# Shaping a helical minibinder against a DUF488 protein

The target was a DUF488 domain-containing protein from Bacillales.

Target sequence: MLPSGKLYTSNLNGLKKINFAATKLMITRSEINIEGVAMYQALAPSQDLFQFSLDGRKEEADFAWWPKYEERFAAELQFDRKLEALRQVYRMLLEGSHVVLICFCHDHRYCHRRLVGEFFAPYGVKAEELNPVLIEQMKLF

Starting binder: QKKKKKKSSREEEMEIEEFDSGIFELIEEIQERQKRRRRNGRGKDLLLTEAQMREIRSMFVEVFTGKMSLSEKRRFARLILELLDRN

Predicted structure:
Amino acid sequence: MLPSGKLYTSNLNGLKKINFAATKLMITRSEINIEGVAMYQALAPSQDLFQFSLDGRKEEADFAWWPKYEERFAAELQFDRKLEALRQVYRMLLEGSHVVLICFCHDHRYCHRRLVGEFFAPYGVKAEELNPVLIEQMKLF
Amino acid sequence: QKKKKKKSSREEEMEIEEFDSGIFELIEEIQERQKRRRRNGRGKDLLLTEAQMREIRSMFVEVFTGKMSLSEKRRFARLILELLDRN
């Protein structure tokens, strides 16, 4: 019953590291033509939520805006349009396709791509981030 | 106590990637502002002409494909930020 396809998340820089066949889905509001990458805007945040993130990013890099963003995007994932898009991704995985969900954010911890990937955990799919930031060591100033 | 550490090749790569990600996000912001202005139905209020929007998309590809030097990227980012601040 578990899908044979694997789910990945990445930013654009992580795409350069892929050496396997995969369906690459850009889940941004941006409409950019990149060879081998399909736009999949149904899984992008709404325009209002995107604007909220832009306003939050203009603050310091403390990501104080993220907990509210996370709550709102999780709610957006429950809308029928997004649920249908999520089912289509799951179907691709069931059929044996590997899928990469792509956005721009440098730090995957504060990106909707992580939240989309985590949606599938109850269904036995553990998304793997292809370009995580280094967080193992604390800089002492 | 402050410690200096030698940058690894990965740390240098991450700094470049972080800068590139910032450029992609700025381009997304410009595109969204342009879409909002189009939706409001007044073409004379557009942030950029369609030719300029095509140029922005071209520069995106140059950043993504690694064809732009760091100094060129900084100049591009500064121009984008000035456009966003004016509008």
């Amino acid at each position: 019953m578990l899908p044979s396809g694997k789910l990945y998340t990445s930013n654009l820089n992580g795409l350069k590291k892929i050496n396997f066949a995969a369906t690459k889905l850009m889940i941004t509001r941006s409409e950019i033509n990149i060879e081998g990458v399909a736009m999949y805007q149904a899984l992008a945040p709404s325009q209002d939520l995107f604007q909220f993130s832009l306003d939050g990013r203009k603050e310091e890099a403390d990501f104080a805006w993220w907990p509210k963003y996370e709550e709102r995007f999780a709610a957006e994932l429950q809308f029928d349009r997004k649920l249908e898009a999520l089912r289509q991704v799951y179907r691709m995985l069931l059929e044996g396709s590997h899928v990469v969900l792509i956005c721009f954010c440098h730090d995957h911890r504060y990106c909707h791509r992580r939240l989309v990937g985590e949606f599938f955990a109850p269904y036995g799919v553990k998304a793997e981030e292809l370009n995580p930031v280094l967080i193992e060591q604390m800089k002492l100033f | 106590q402050k410690k200096k550490k030698k940058k690894s090749s990965r740390e240098e790569e991450m700094e470049i990637e972080e800068f590139d990600s910032g450029i992609f996000e700025l381009i997304e912001e410009i595109q969204e502002r342009q879409k909002r202005r189009r939706r409001n139905g007044r073409g004379k209020d557009l942030l950029l002409t369609e030719a300029q929007m095509r140029e922005i998309r071209s520069m995106f590809v140059e950043v993504f494909t690694g064809k732009m030097s760091l100094s060129e990227k900084r100049r591009f980012a500064r121009l984008i930020l000035e456009l966003l601040d004016r509008n």

All structures and binding outcomes described here were predicted by computation, and none was measured.

## The first helix, along the target's S30 and F104

The starting binder served as the first template, the design against which a variant was judged. The first swap, Q31Y, replaced a glutamine that lay against the target's S30 and hydrogen-bonded to it. What it did, basically, was boost predicted binding. The tyrosine gave up the hydrogen bond but covered both S30 and the target's I32, so added nonpolar contact probably outweighed the loss. This variant became the template.

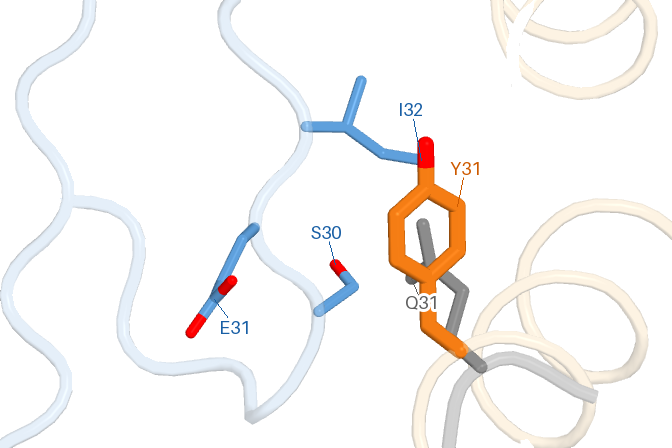
Q31Y beside the target's S30, E31 and I32, with the old side chain gray, the new one orange and target residues blue. The close-ups each come from a single predicted structure, whose polar contacts are dashed; the text follows the consensus of the predictions, so the two can differ.

E25P changed a glutamate that only grazed the target's F104, C105 and H106. Our calculations indicated that it strongly disfavored complex formation. No reliable pose emerged. Proline lacks the amide hydrogen a helix needs, and it probably distorted the binder's main contact helix.

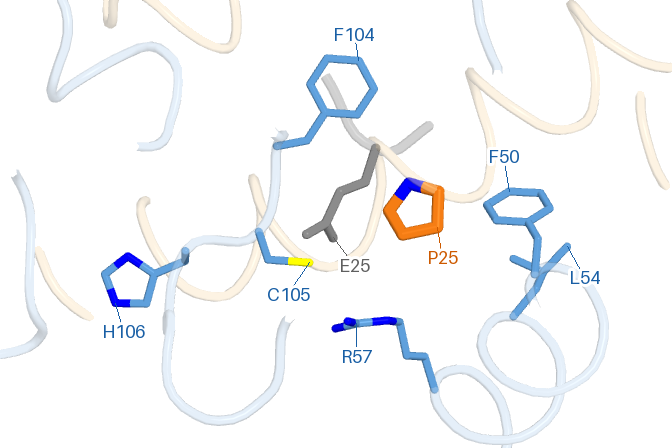
E25P among the target's F50, L54, R57, F104, C105 and H106.

Next, F24M and I27V came together. The binder's F24 had rested on the target's L12 and F104, while I27 brushed the target's I32. The pair gave a far poorer predicted binder than the template, with no dependable placement. Losing the aromatic ring was the likelier cause, although the swaps were not separated.

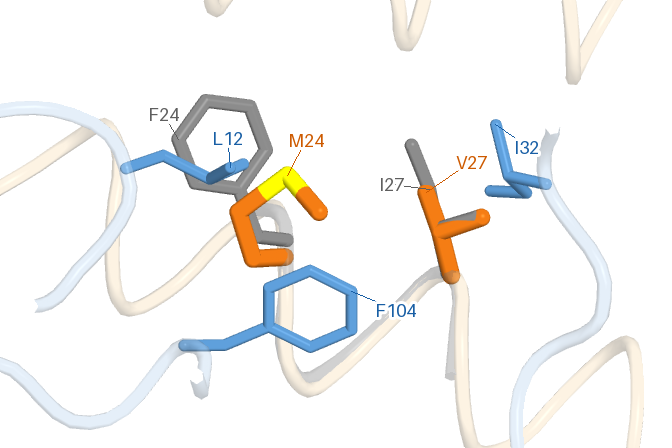
F24M and I27V laid onto the template's pose, near the target's L12, I32 and F104.

F24S altered the same phenylalanine alone, at its seat on the target's L12 and F104. Predicted binding fell sharply, and the complex could not be modelled with confidence. A small polar serine presumably left this hydrophobic patch unfilled.

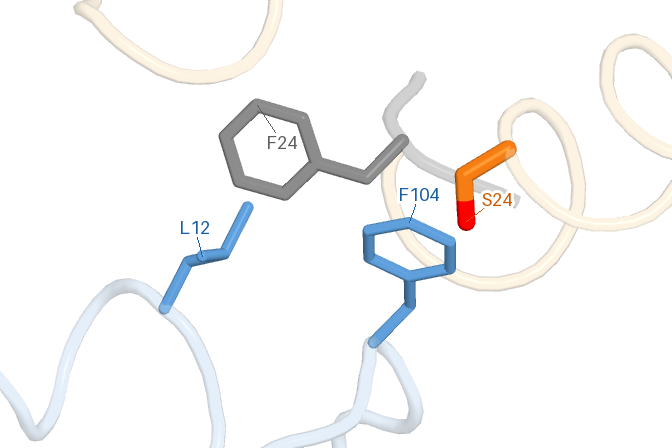
F24S next to the target's L12 and F104.

F24A was then combined with Y31R, replacing the binder rings that met the target's L12 and F104 and its S30 and I32, respectively. The calculations weighed heavily against this complex and yielded no trustworthy pose. The loss of F24 could have sufficed, given the serine result, so arginine's own effect remained unknown.

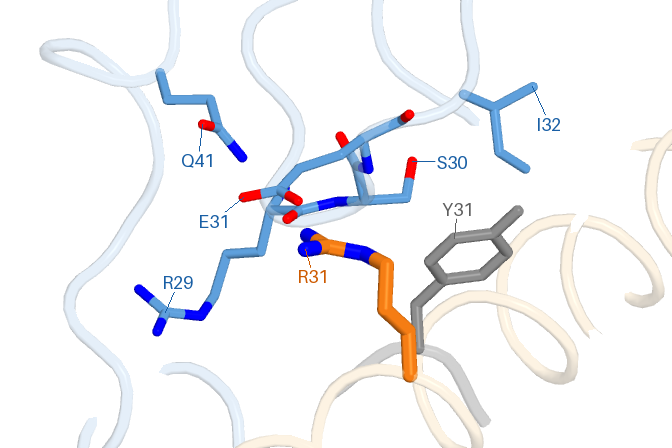
Y31R laid onto the template's pose, among the target's R29, S30, E31, I32 and Q41.

E25I returned to the glutamate at the fringe of the target's F104, C105 and H106. With it, the binder was predicted to outperform the template. Isoleucine made only light contact with the target's F50, L54, R57, F104 and C105, while the binder's E28 gained packing against the target's R29. A compact nonpolar group probably suited these largely hydrophobic surroundings better than a charge, without proline's cost to the helix. The swap joined Q31Y in the template.

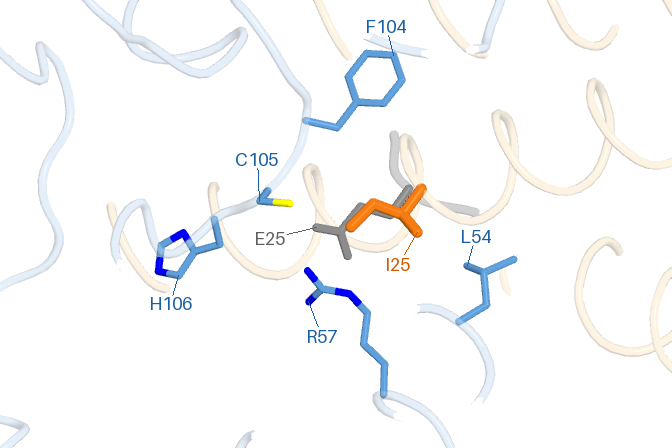
E25I among the target's L54, R57, F104, C105 and H106.

## The target's L12 patch and R29 loop

R36S and F64W were made together. The binder's R36 had just reached the target's Q47, and F64, on the second helix, lay on the target's L12 and I34. In essence, the pair left predicted binding as it was. Serine remained marginal to Q47. Tryptophan kept L12 and exchanged I34 for packing and a backbone hydrogen bond with the target's K16, while the binder's K35 lost a salt bridge to the target's E31. Gains and losses may have cancelled, and the template stood.

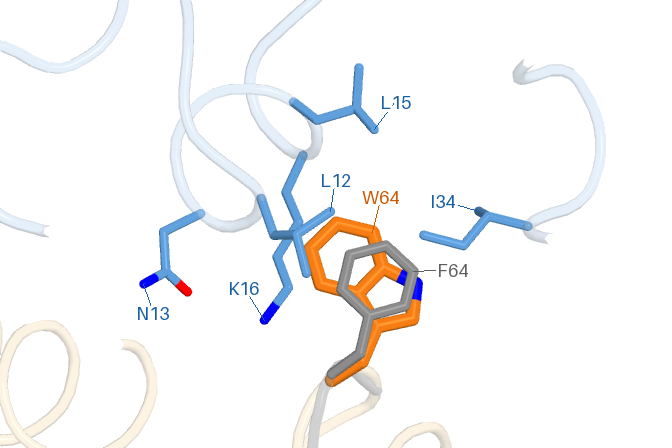
F64W near the target's L12, N13, L15, K16 and I34.

E32P replaced a glutamate that packed against the target's R29 and F50, formed a salt bridge with R29 and hydrogen-bonded to the target's Q47. Our calculations indicated that complex formation was strongly disfavored. No credible pose was found, probably because proline both removed the charge pairing and disturbed the helix.

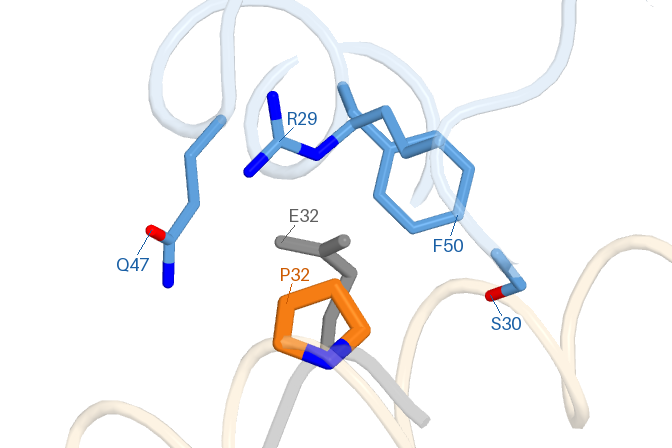
E32P beside the target's R29, S30, Q47 and F50.

F60V shrank a second-helix ring that sat among the target's L12, I32, I34 and F104. The variant was computed to be a poorer binder than the template. Valine reached only I32, and the binder's Y31 slipped off that residue. New hydrogen bonds formed elsewhere, but apparently could not repay the lost hydrophobic packing.

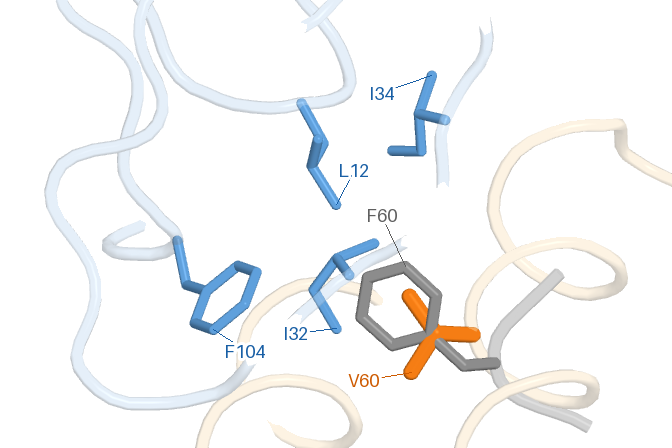
F60V among the target's L12, I32, I34 and F104.

E28D shortened a glutamate that hydrogen-bonded to the backbone of the target's R29 and packed against its R29, S30, F50 and F104. The effect was a steep drop in predicted binding. Aspartate bonded to S30 instead and still touched F104, but lost R29 and F50. With the charge unchanged, the missing methylene pointed to reach as the likely requirement.

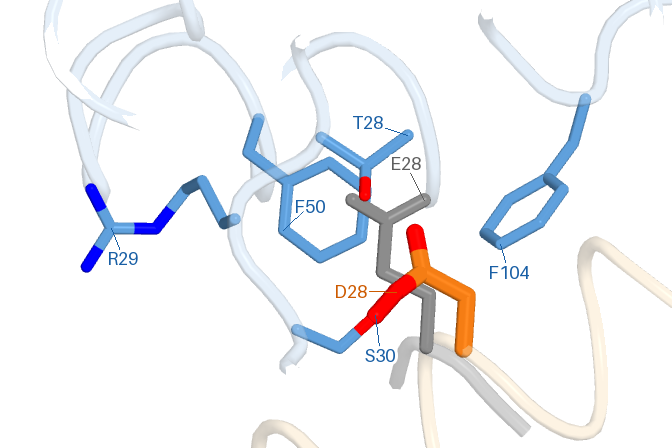
E28D beside the target's T28, R29, S30, F50 and F104.

S21K arrived with F64N. The binder's S21 had hydrogen-bonded to the backbone of the target's F104 and leaned on its H106, while F64 covered the target's L12 and I34. Modelling indicated that the pair greatly disfavored association, leaving the pose unresolved. Lysine may have been too long for the serine's niche, and asparagine too polar for the ring's patch; either could have been responsible.

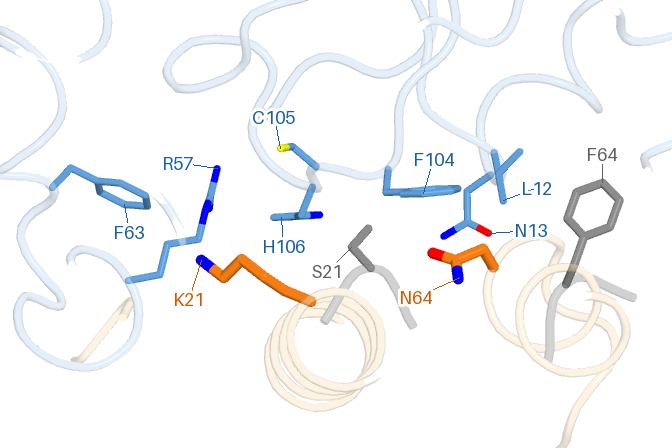
S21K and F64N, with the target's L12, N13, R57, F104, C105 and H106.

## Around the target's H106 and F104

E18K reversed the charge of a binder residue resting on the target's H106. The result was a binder predicted to be on par with the template, which was retained. Lysine rested on H106 too, suggesting that this contact depended little on charge.

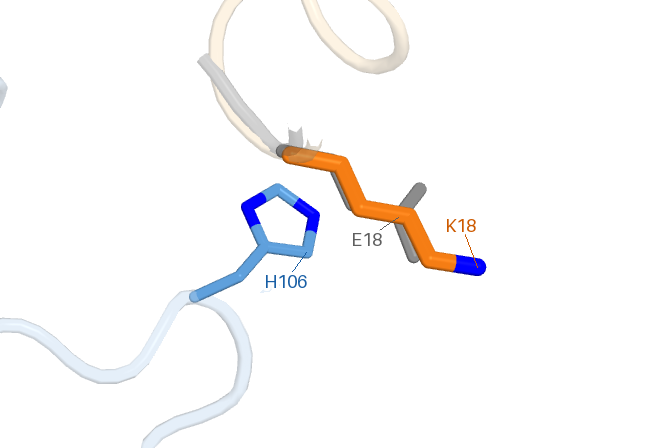
E18K against the target's H106.

E28N revisited the glutamate that held the backbone of the target's R29 and lay against its S30, F50 and F104. This swap cut predicted binding severely. Asparagine hydrogen-bonded to both the backbone and side chain of S30 and kept F50 and F104, but lost R29; the binder's F60 also came away from F104. Both shorter residues, charged or neutral, thus missed the R29 backbone, which seemed to matter more than bonds to S30.

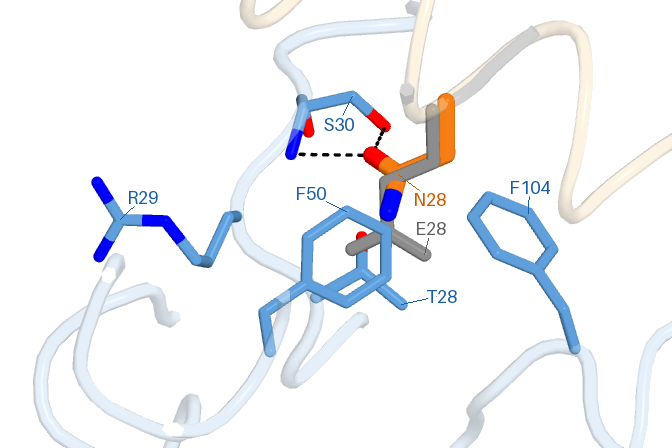
E28N beside the target's T28, R29, S30, F50 and F104.

D20F was paired with F60Y. The binder's D20 had skimmed the target's N13, and F60 was nested among the target's L12, I32, I34 and F104. Our calculations indicated a strongly disfavored complex, with no convincing arrangement. Burying a hydroxyl in that nonpolar cluster may have been costly, but crowding by the new ring at position 20 could not be excluded.

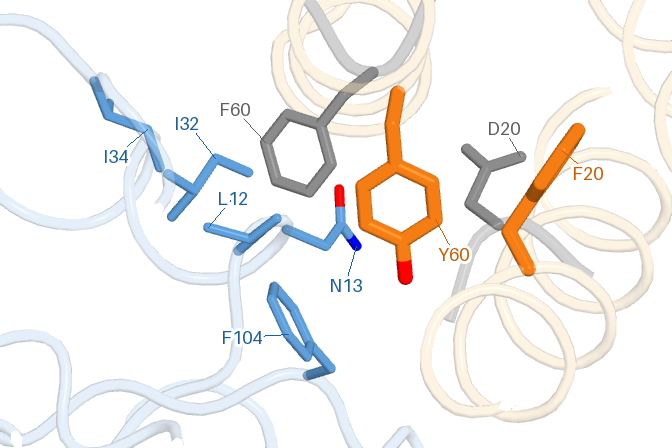
F60Y and D20F near the target's L12, N13, I32, I34 and F104.

E11Q and S21M changed a binder glutamate with no steady target contact and the serine bonded to the backbone of the target's F104. Together they made a far weaker predicted binder, for which no pose could be trusted. Suspicion fell on methionine, which was bulkier and lacked the hydroxyl, although S21 was never changed alone.

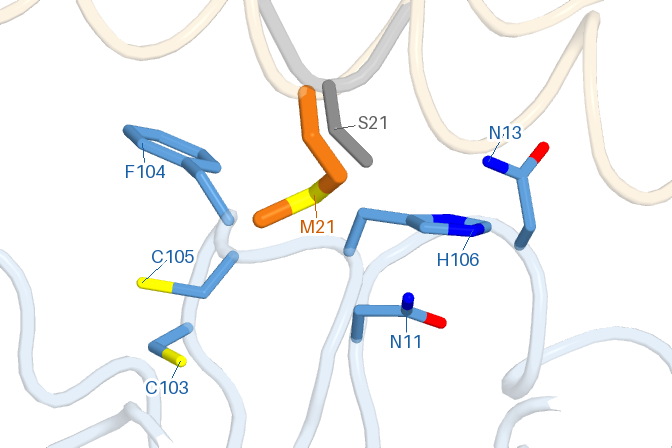
S21M laid onto the template's pose, near the target's N11, N13, C103, F104, C105 and H106.

E17L accompanied I25W. The binder's E17 had touched the target's N13 and hydrogen-bonded to its N131, while I25 lightly met the surface around the target's F50, L54 and C105. The combination greatly reduced predicted binding, and no stable placement was identified. Tryptophan may have overfilled a space that accepted isoleucine, or the lost hydrogen bond may have mattered.

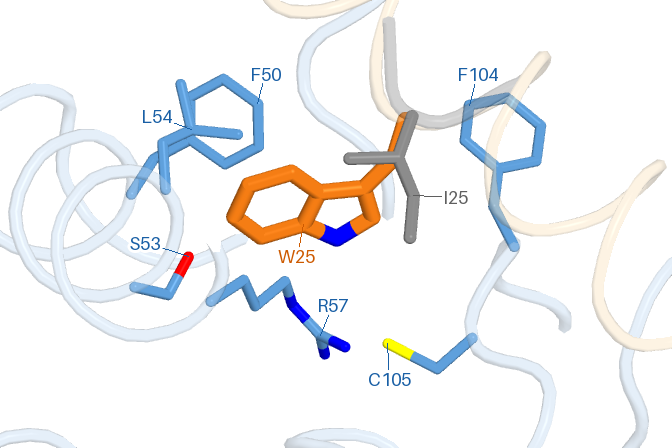
I25W laid onto the template's pose, among the target's F50, S53, L54, R57, F104 and C105.

## The target's R29–Q47 edge and the L12 patch

E32D and F64Y were introduced together. The binder's E32 had paired with the target's R29, packed on its F50 and hydrogen-bonded to its Q47; F64 lay on the target's L12 and I34. The calculations favored this complex over the template's. Aspartate kept the salt bridge and packing but dropped the Q47 bond, and tyrosine kept the same partners as phenylalanine. The binder's K35 also no longer sat near the like-charged R29, which may have eased repulsion. The contacts explained little else, and neither swap could be credited alone. Both entered the template.

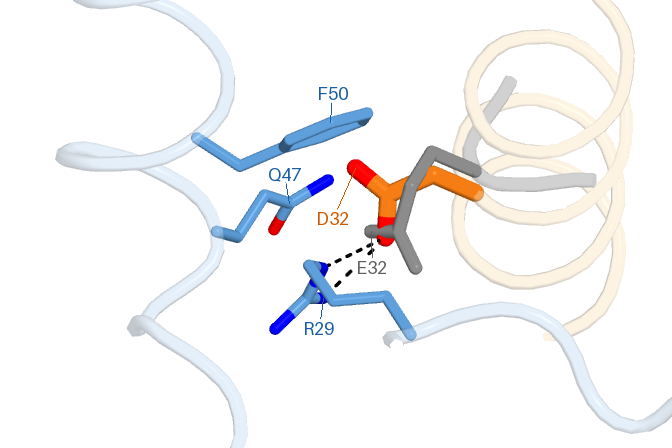
E32D beside the target's R29, Q47 and F50.

R36E reversed the charge of a binder arginine lying against the target's Q47. The variant was expected to bind about as well as the template and was not adopted. Glutamate hydrogen-bonded to Q47, whose neutral amide could presumably accommodate either charge. Elsewhere, the binder's E17 gained a salt bridge with the target's K17, while its E11 neared the like-charged target E136.

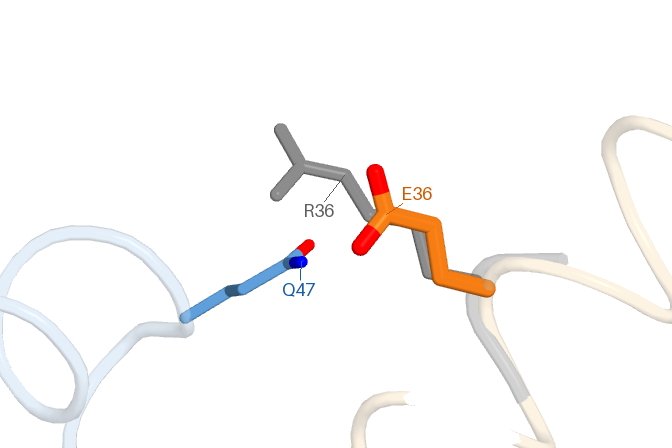
R36E next to the target's Q47.

## What the target asks of a binder

The best design carried E25I, Q31Y, E32D and F64Y. It had a confidently modelled interface and was predicted to bind far better than the starting binder.

Final binder: QKKKKKKSSREEEMEIEEFDSGIFILIEEIYDRQKRRRRNGRGKDLLLTEAQMREIRSMFVEVYTGKMSLSEKRRFARLILELLDRN

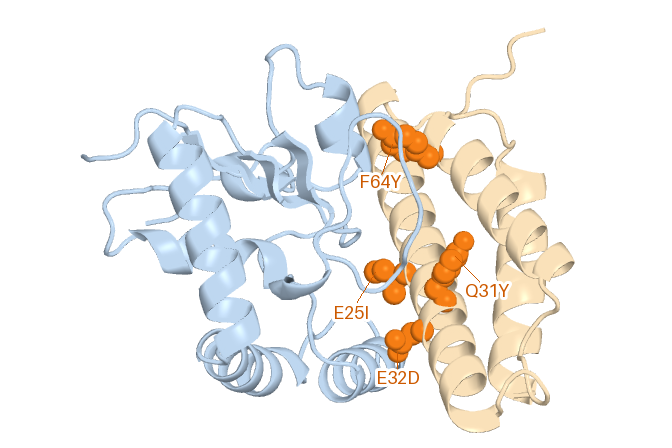
The final complex, with the target pale blue, the binder pale orange and side chains that differ from the start shown as orange spheres.

The predictions favored a hydrophobic core of binder phenylalanines at 24 and 60, set against the target's L12 and F104, with F60 also reaching its I32 and I34. Beside it, they favored tyrosine at binder position 31 and compact, nonpolar isoleucine at 25. An aromatic ring suited position 64, where tyrosine appeared in the best design.

Among the binder's polar positions, the predictions favored a full-length glutamate at 28 to reach the target's R29 backbone, an acidic residue at 32 to pair with the R29 side chain, and probably a small serine at 21 for the target's F104 backbone. Positions 18 and 36 tolerated either charge.

The predictions argued against proline in the first helix and against smaller residues at binder positions 24, 28 and 60. Less certainly, because the evidence came from paired swaps, they also disfavored bulk at 21 or 25, tyrosine at 60 and a small polar residue at 64.